Engineer: The target is a lipid-binding hydrolase from Mucilaginibacter.

Target sequence: MKNLKMTALLAFSILIITSCTKESPVCCALPYSPYISADKNGDNWHAVAAGLSISNDSLAIRGAQTEEQLIMRIKFNGTGHYDLQNKATFFTTVGQDVVTSEYGTDATAVNSLDITEYNAADNIIVGTYNLSLKKDSHYPNEAYPVSMKFVNGKFSVKLPK

Starting minibinder: MLVLVFGVNREEFLAELRRKHPEATEVGHAGPPNDPDSFVLVRIPDDDAIESFREIAEKYANQ

Structure prediction before any mutation:
Amino acid sequence: MKNLKMTALLAFSILIITSCTKESPVCCALPYSPYISADKNGDNWHAVAAGLSISNDSLAIRGAQTEEQLIMRIKFNGTGHYDLQNKATFFTTVGQDVVTSEYGTDATAVNSLDITEYNAADNIIVGTYNLSLKKDSHYPNEAYPVSMKFVNGKFSVKLPK
Amino acid sequence: MLVLVFGVNREEFLAELRRKHPEATEVGHAGPPNDPDSFVLVRIPDDDAIESFREIAEKYANQ
């Protein structure tokens, strides 16, 4: 009979110890940082990512490097698959302003994006993409490749307000 | 010639640009005014407008 009281006291002490070891929810959180990356023509590629509004209720997902711009346009409708034919453009620049090459979608290849996660509370989307782009014939300069392929594309951006 | 500008008030920038270069046209844009990630894509008639374009872009850059 006395051993039951001692056993109950030890069990209560164990519960108190375990309840006092709760992790703070704030100490493990990392700040959100948008990203975009791919294997571009066989090389690792990553850029500064942003989600931008367009006037017709469309979303632009932009990846920016010093002299490179990738723009993918979708009509956002939650998680799912998005066709990017005629909705993806890649530009090169000089001086960060003058366009030196322009690439559009190759209609004979797959150009698509998937939104795999949608955090509606924070307006964050996460997804993947694959692009096969062709240089516009108005840019004949052979210093720029005739095709631009983005494989294993990954991104996360905030939806614009 | 196509040129990009980032982070400007689009309407003010285009108004000043067209005042100085009436043949300049907007080709596209995305993002709200003064967002540093926003952009405007413009066609200007030739190379001799590029320095004026850059001057106007600097004037209307984000604060």

Analyst: All the structures and binding changes here are a computational model's predictions, not observations.

Engineer: Would the binder's A30→G variant be preferred over the starting design?

Analyst: No, the starting design is predicted to bind far better. A30, in the binder's second strand, rests against the target's L52, whereas glycine only grazes the target's S53 and I54. Binder residues V3, L4 and F39 also lose some packing, though L4 gains the target's Q69. The methyl group probably helps seat the strand, and glycine's flexibility may add to the cost.

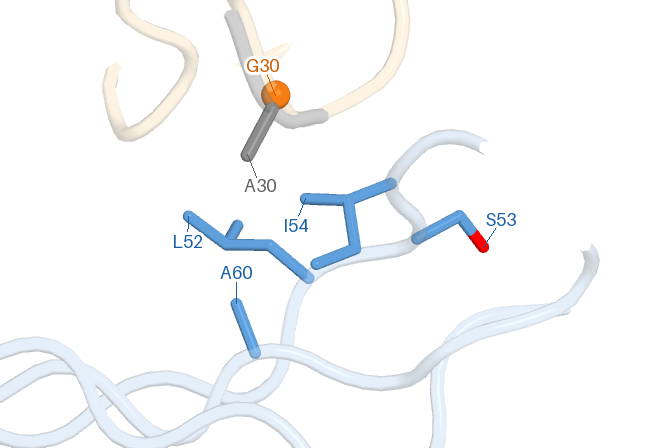
A30→G near the target's L52, S53, I54 and A60, with the old side chain gray, the new one orange and target residues blue. In every panel, a dashed line is a polar contact in that particular model; only those that persist from model to model count as bonds in the text.

Engineer: Do S38→R and F39→L together tighten or loosen the modelled complex?

Analyst: They loosen it greatly, leaving no reliable pose. The binder's loop residue S38 only brushes the target's L52, but F39, in the third strand, lies against the target's L52, R62 and I71. Leucine may fill that site poorly, though the bulky new arginine could also be responsible.

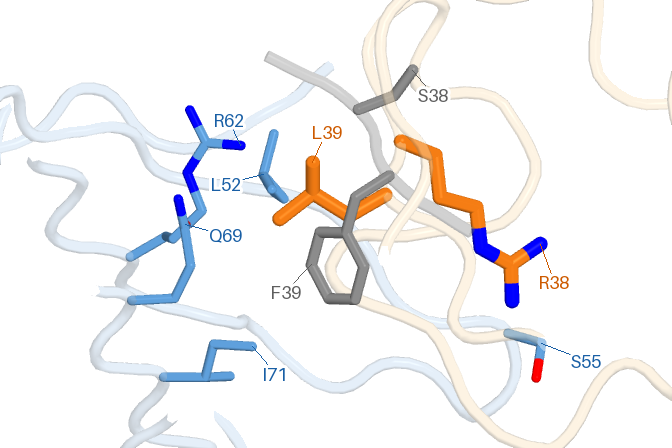
S38→R and F39→L laid onto the earlier pose, near the target's L52, R62 and I71.

Engineer: Would V3→Q with A30→I be a step backward?

Analyst: Yes, predicted binding worsens sharply, and the binder docks differently. V3, in its first strand, packs against the target's D97 and V98, while glutamine finds no stable partner. Isoleucine at 30 meets the target's T89 and E102 instead of L52. Either mutation could have displaced the binder.

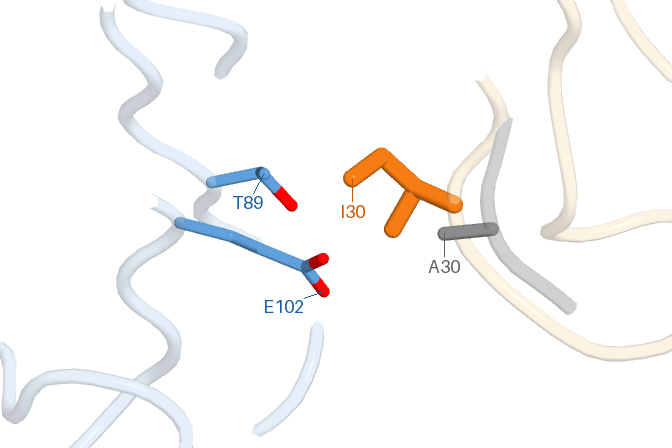
A30→I by the target's T89 and E102, with the old binder laid onto the new pose.

Engineer: Does A30→Y with R54→Y represent an improvement?

Analyst: No, a large predicted regression, with no dependable pose. Tyrosine may be too big for alanine's place against the target's L52. The other mutation removes the charge that lets R54, in the binder's second helix, form a salt bridge with the target's D97. The two costs can't be separated.

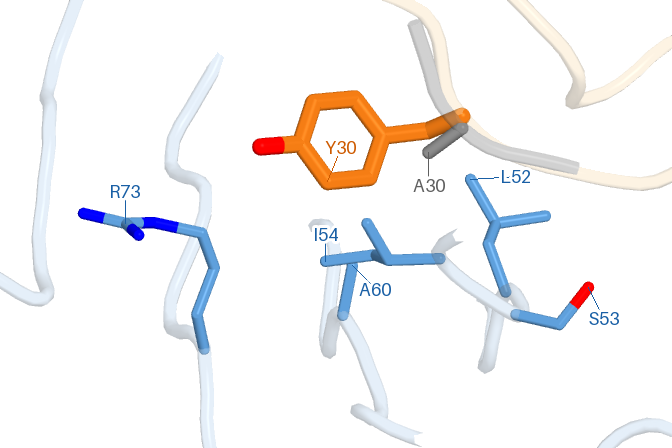
A30→Y laid onto the earlier pose, near the target's L52, S53 and I54.

Engineer: Is binding impaired by L4→I?

Analyst: Not at all; it's predicted to be enhanced. This first-strand residue keeps its backbone hydrogen bond with the target's D97, but its packing moves from the target's V99 to F91 and D97, while the binder's L41 loses touch with F91. Isoleucine branches near the backbone, which suits strands and may fit this surface better. This variant becomes the incumbent.

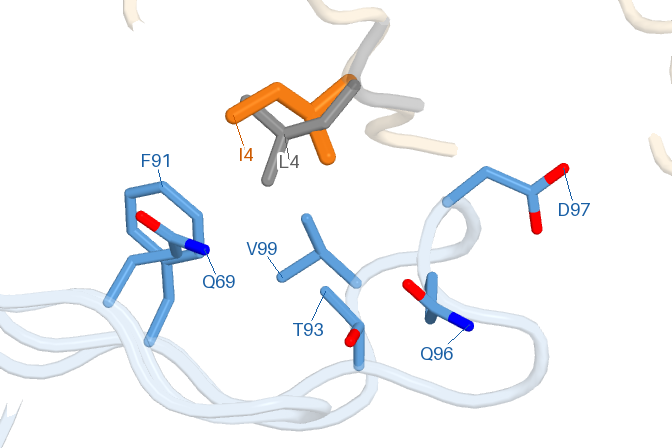
L4→I among the target's F91, D97 and V99.

Engineer: Does the variant with L2→Y and G31→Y lose affinity?

Analyst: Yes, much of the predicted affinity is lost, and the pose becomes uncertain. Both original residues make backbone hydrogen bonds to the target: L2 with V99, which it also packs against, and G31 with S53. A large ring replacing the loop glycine could obstruct that close approach, but the other tyrosine may contribute.

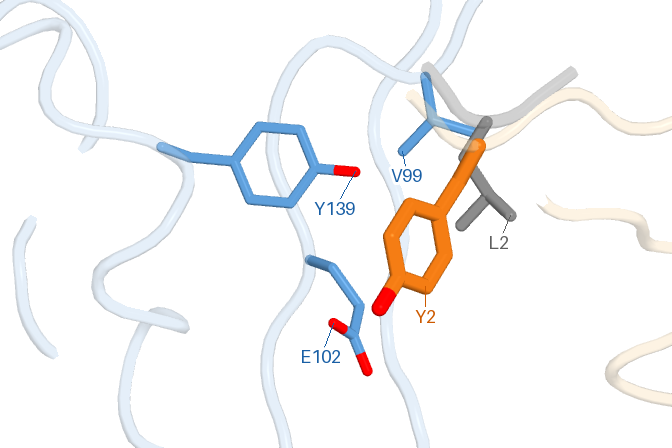
L2→Y near the target's V99, E102 and Y139.

Engineer: Would L2→I with F6→Y be preferred over the incumbent?

Analyst: No; neither is predicted to bind better. Isoleucine keeps leucine's backbone bond and packing with the target's V99. At binder position 6, phenylalanine lies against the target's R62 and Q69, while tyrosine packs against and hydrogen-bonds to Q69 alone. The binder's L41 regains the target's F91. These exchanges seem to balance, and the incumbent stays.

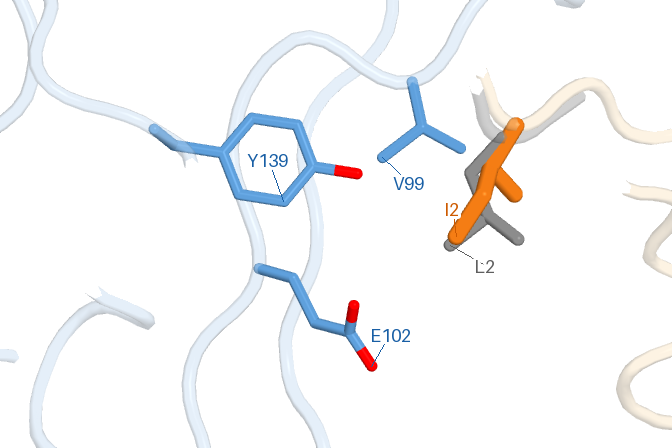
L2→I beside the target's V99, E102 and Y139.

Engineer: Do P32→E and D37→N tighten or loosen the modelled complex?

Analyst: They tighten it. Both are in binder loop positions. P32 has no lasting contact, whereas glutamate hydrogen-bonds to the target's S53. Asparagine keeps D37's packing on the target's A50 and its backbone bond to the target's R62, and adds a further hydrogen bond to that arginine. Better polar pairing plausibly explains the gain, though neither mutation can take sole credit. Both join the incumbent.

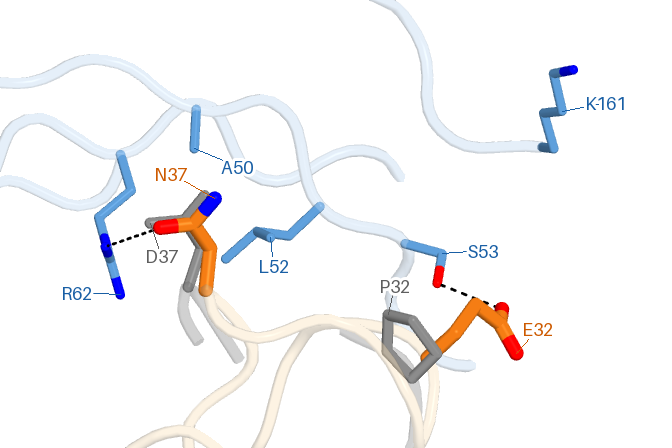
P32→E and D37→N near the target's A50, S53 and R62.

Engineer: Would L2→P with E32→D be a step backward?

Analyst: Yes, predicted binding worsens. Proline retains the backbone bond and packing with the target's V99, and aspartate still bonds to the target's S53, so the contacts don't explain it. Proline's poor fit in strands is one possibility.

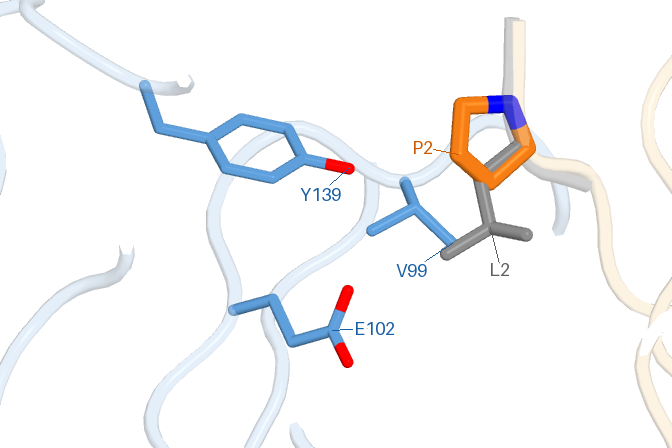
L2→P near the target's V99, E102 and Y139.

Engineer: Does F6→Q with I50→L represent an improvement?

Analyst: Yes, a predicted improvement. Glutamine trades the ring's packing on the target's R62 and Q69 for a hydrogen bond to R62, and an amide is a natural partner for arginine. Leucine, in the binder's second helix, touches the target's V98 as isoleucine does, and generally favors helices more. The binder's L41 also returns to the target's F91. Either mutation may be responsible, and both are carried forward.

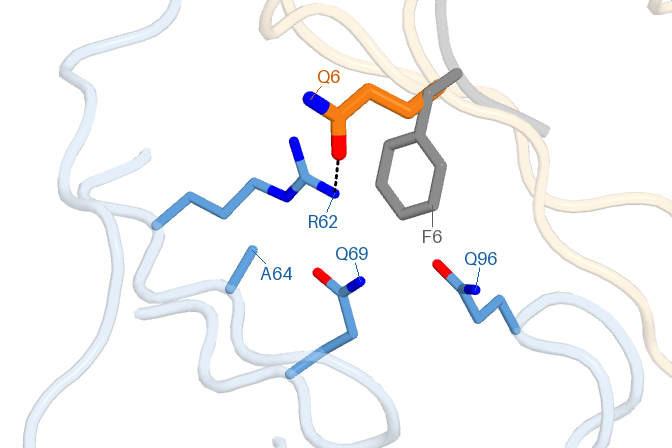
F6→Q among the target's R62, A64, Q69 and Q96.

Engineer: Is binding impaired by E58→K?

Analyst: No, it's preserved in the prediction. Neither side chain at this position in the binder's second helix makes steady contact with the target, which probably explains why reversing the charge matters so little. The incumbent keeps E58.

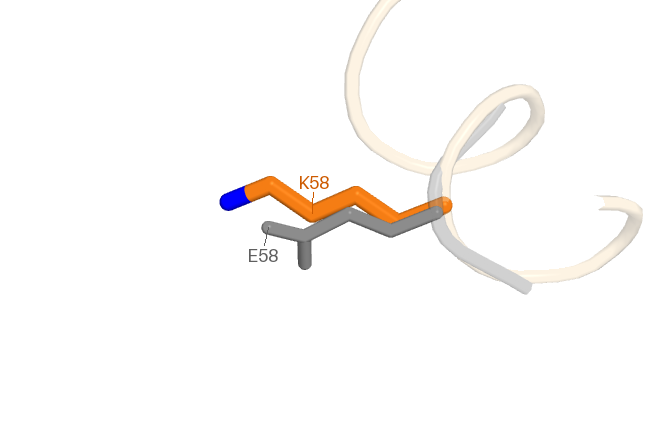
E58→K, with no target residue close enough to be drawn.

Engineer: Does the variant with V3→K and D47→E lose affinity?

Analyst: Yes, predicted affinity falls steeply. Lysine keeps valine's packing on the target's D97 and V98 and even adds a salt bridge to D97. Binder position 47, in the second helix, has no stable target contact before or after. That makes lysine the likelier cause, but the contacts don't account for the loss.

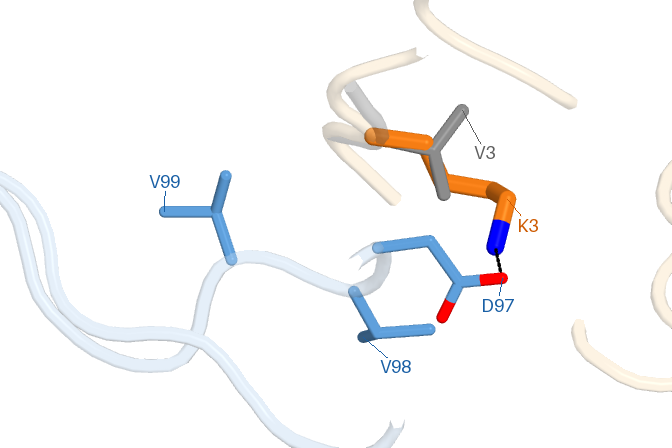
V3→K against the target's D97, V98 and V99.

Engineer: Would E32→S with F39→Y be preferred over the incumbent?

Analyst: No; predicted binding is about equal, so neither is kept. Tyrosine preserves the ring's packing on the target's L52, R62 and I71. Serine gives up the hydrogen bond to the target's S53 and hardly reaches it. That bond may be dispensable, unless tyrosine compensates.

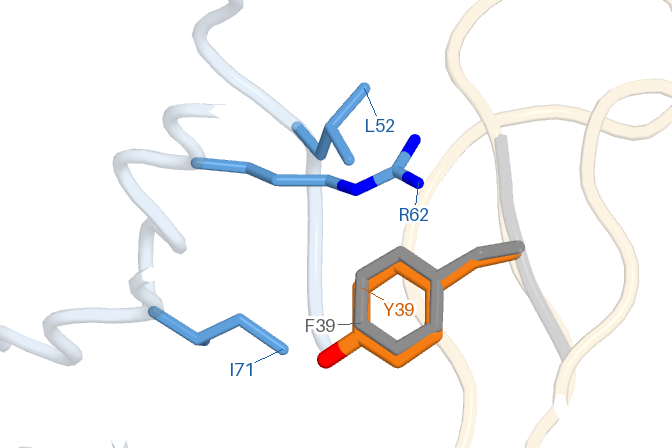
F39→Y against the target's L52, R62 and I71.

Engineer: Do S38→D and L41→T tighten or loosen the modelled complex?

Analyst: They loosen it. Aspartate, like serine, only skims the target's L52. The clearer change is in the binder's third strand, where L41 packs against the target's F91 and the shorter, more polar threonine loses that contact. Lost hydrophobic packing is a reasonable explanation, though the added charge may matter too.

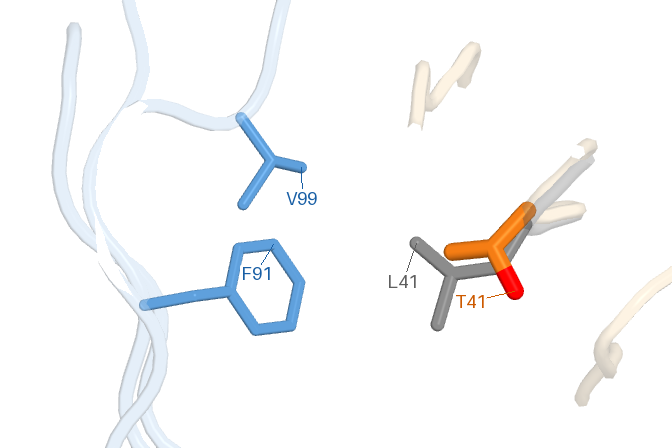
L41→T near the target's F91 and V99.

Engineer: Would L2→S with L50→E be a step backward?

Analyst: Yes, predicted binding declines. Serine keeps the backbone bond and contact with the target's V99, and glutamate still touches the target's V98. The binder's F53 gains the target's D97 and V98, while its V3 loses D97. Both mutations put polar groups against valines, which probably suit leucine better.

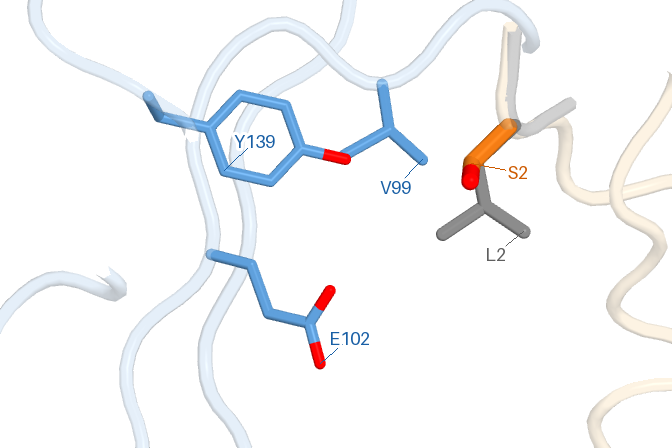
L2→S near the target's V99, E102 and Y139.

Engineer: Does F39→W with L50→I represent an improvement?

Analyst: No, a predicted regression. Tryptophan keeps the target's R62 and I71 but loses L52, and isoleucine still meets the target's V98. The binder's first strand also adjusts: V3 loses the target's V98, and I4 exchanges packing on D97 for V99. The larger ring may fit less well, but restoring I50 could also undo part of the earlier gain.

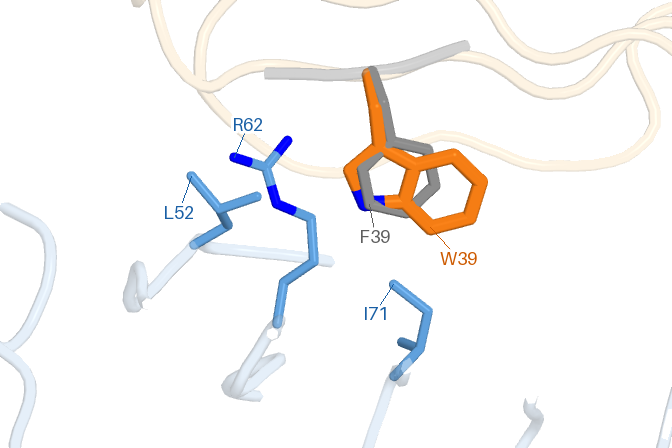
F39→W beside the target's L52, R62 and I71.

Engineer: Is binding impaired by L2→E with V3→D?

Analyst: Yes, severely in the prediction, with no trustworthy pose. The original pair lies along the target's D97, V98 and V99. Two acids remove hydrophobic surface there and may be repelled by the target's D97 and nearby E102. Aspartate is also a poor strand former.

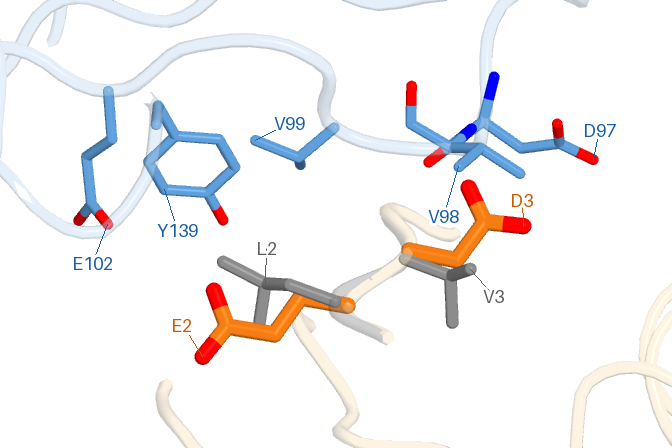
L2→E and V3→D laid onto the earlier pose, near the target's D97, V98, V99 and E102.

Engineer: Does V3→K on its own lose affinity?

Analyst: Yes, the predicted loss is large, so lysine does the damage without D47→E. It again packs on the target's D97 and V98 and forms the salt bridge with D97. The contacts give no reason, but I infer that this site needs a compact, nonpolar strand former more than a charge partner.

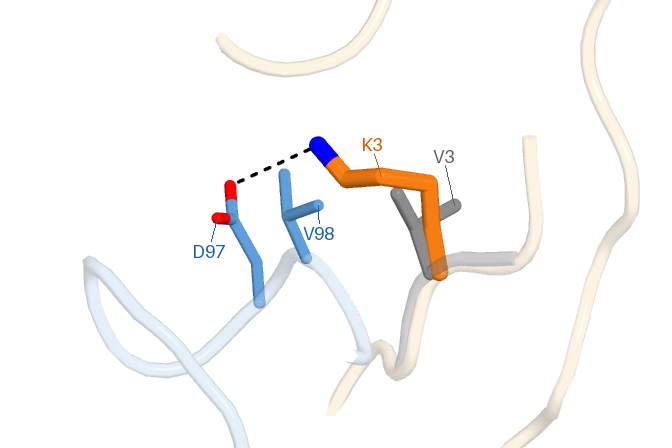
V3→K beside the target's D97 and V98.

Engineer: Would V3→R with G31→L be preferred over the incumbent?

Analyst: No, the incumbent is predicted to bind far better, and the variant has no convincing pose. Arginine puts another long, charged side chain where valine meets the target's D97 and V98. Leucine adds bulk where glycine's backbone bonds to the target's S53. Either could be disruptive.

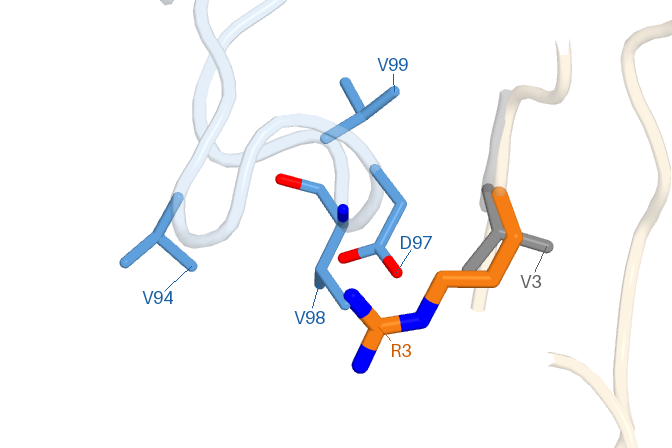
V3→R laid onto the earlier pose, near the target's V94, D97, V98 and V99.

Engineer: Which design is best overall?

Analyst: The one carrying L4→I, F6→Q, P32→E, D37→N and I50→L. It is predicted to bind far better than the start, and its modelled interface is confident.

Final sequence: MLVIVQGVNREEFLAELRRKHPEATEVGHAGEPNDPNSFVLVRIPDDDALESFREIAEKYANQ

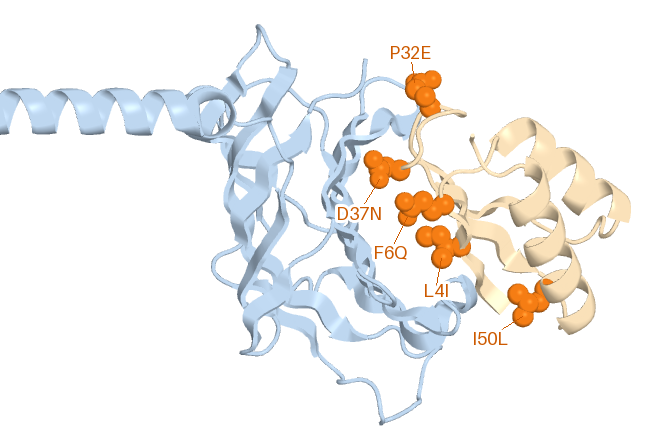
The final complex, with the target pale blue, the binder pale orange and side chains that differ from the start as orange spheres.

Engineer: What does this target want from a binder?

Analyst: The predictions favor a binder strand paired with the target's D97 to V99 through backbone bonds at positions 2 and 4. They prefer leucine or isoleucine at 2, valine at 3 and isoleucine at 4. Around that strand, the best design has L41 on the target's F91, L50 on its V98 and R54 bridging to its D97.

Near the target's L52 and S53, the predictions favor small residues, A30 and G31, and phenylalanine or tyrosine at 39 to span the target's L52, R62 and I71. Polar Q6 and N37 suit the target's R62, and E32 reaches its S53, though each arrived with a partner mutation.

The clearest things to avoid are glycine at 30 and lysine at 3, even with its salt bridge. On the evidence of paired mutations, the predictions also discourage other polar residues at 3, bulk at 30 or 31, leucine or tryptophan at 39, proline at 2, and polar replacements for the leucines at 2, 41 and 50.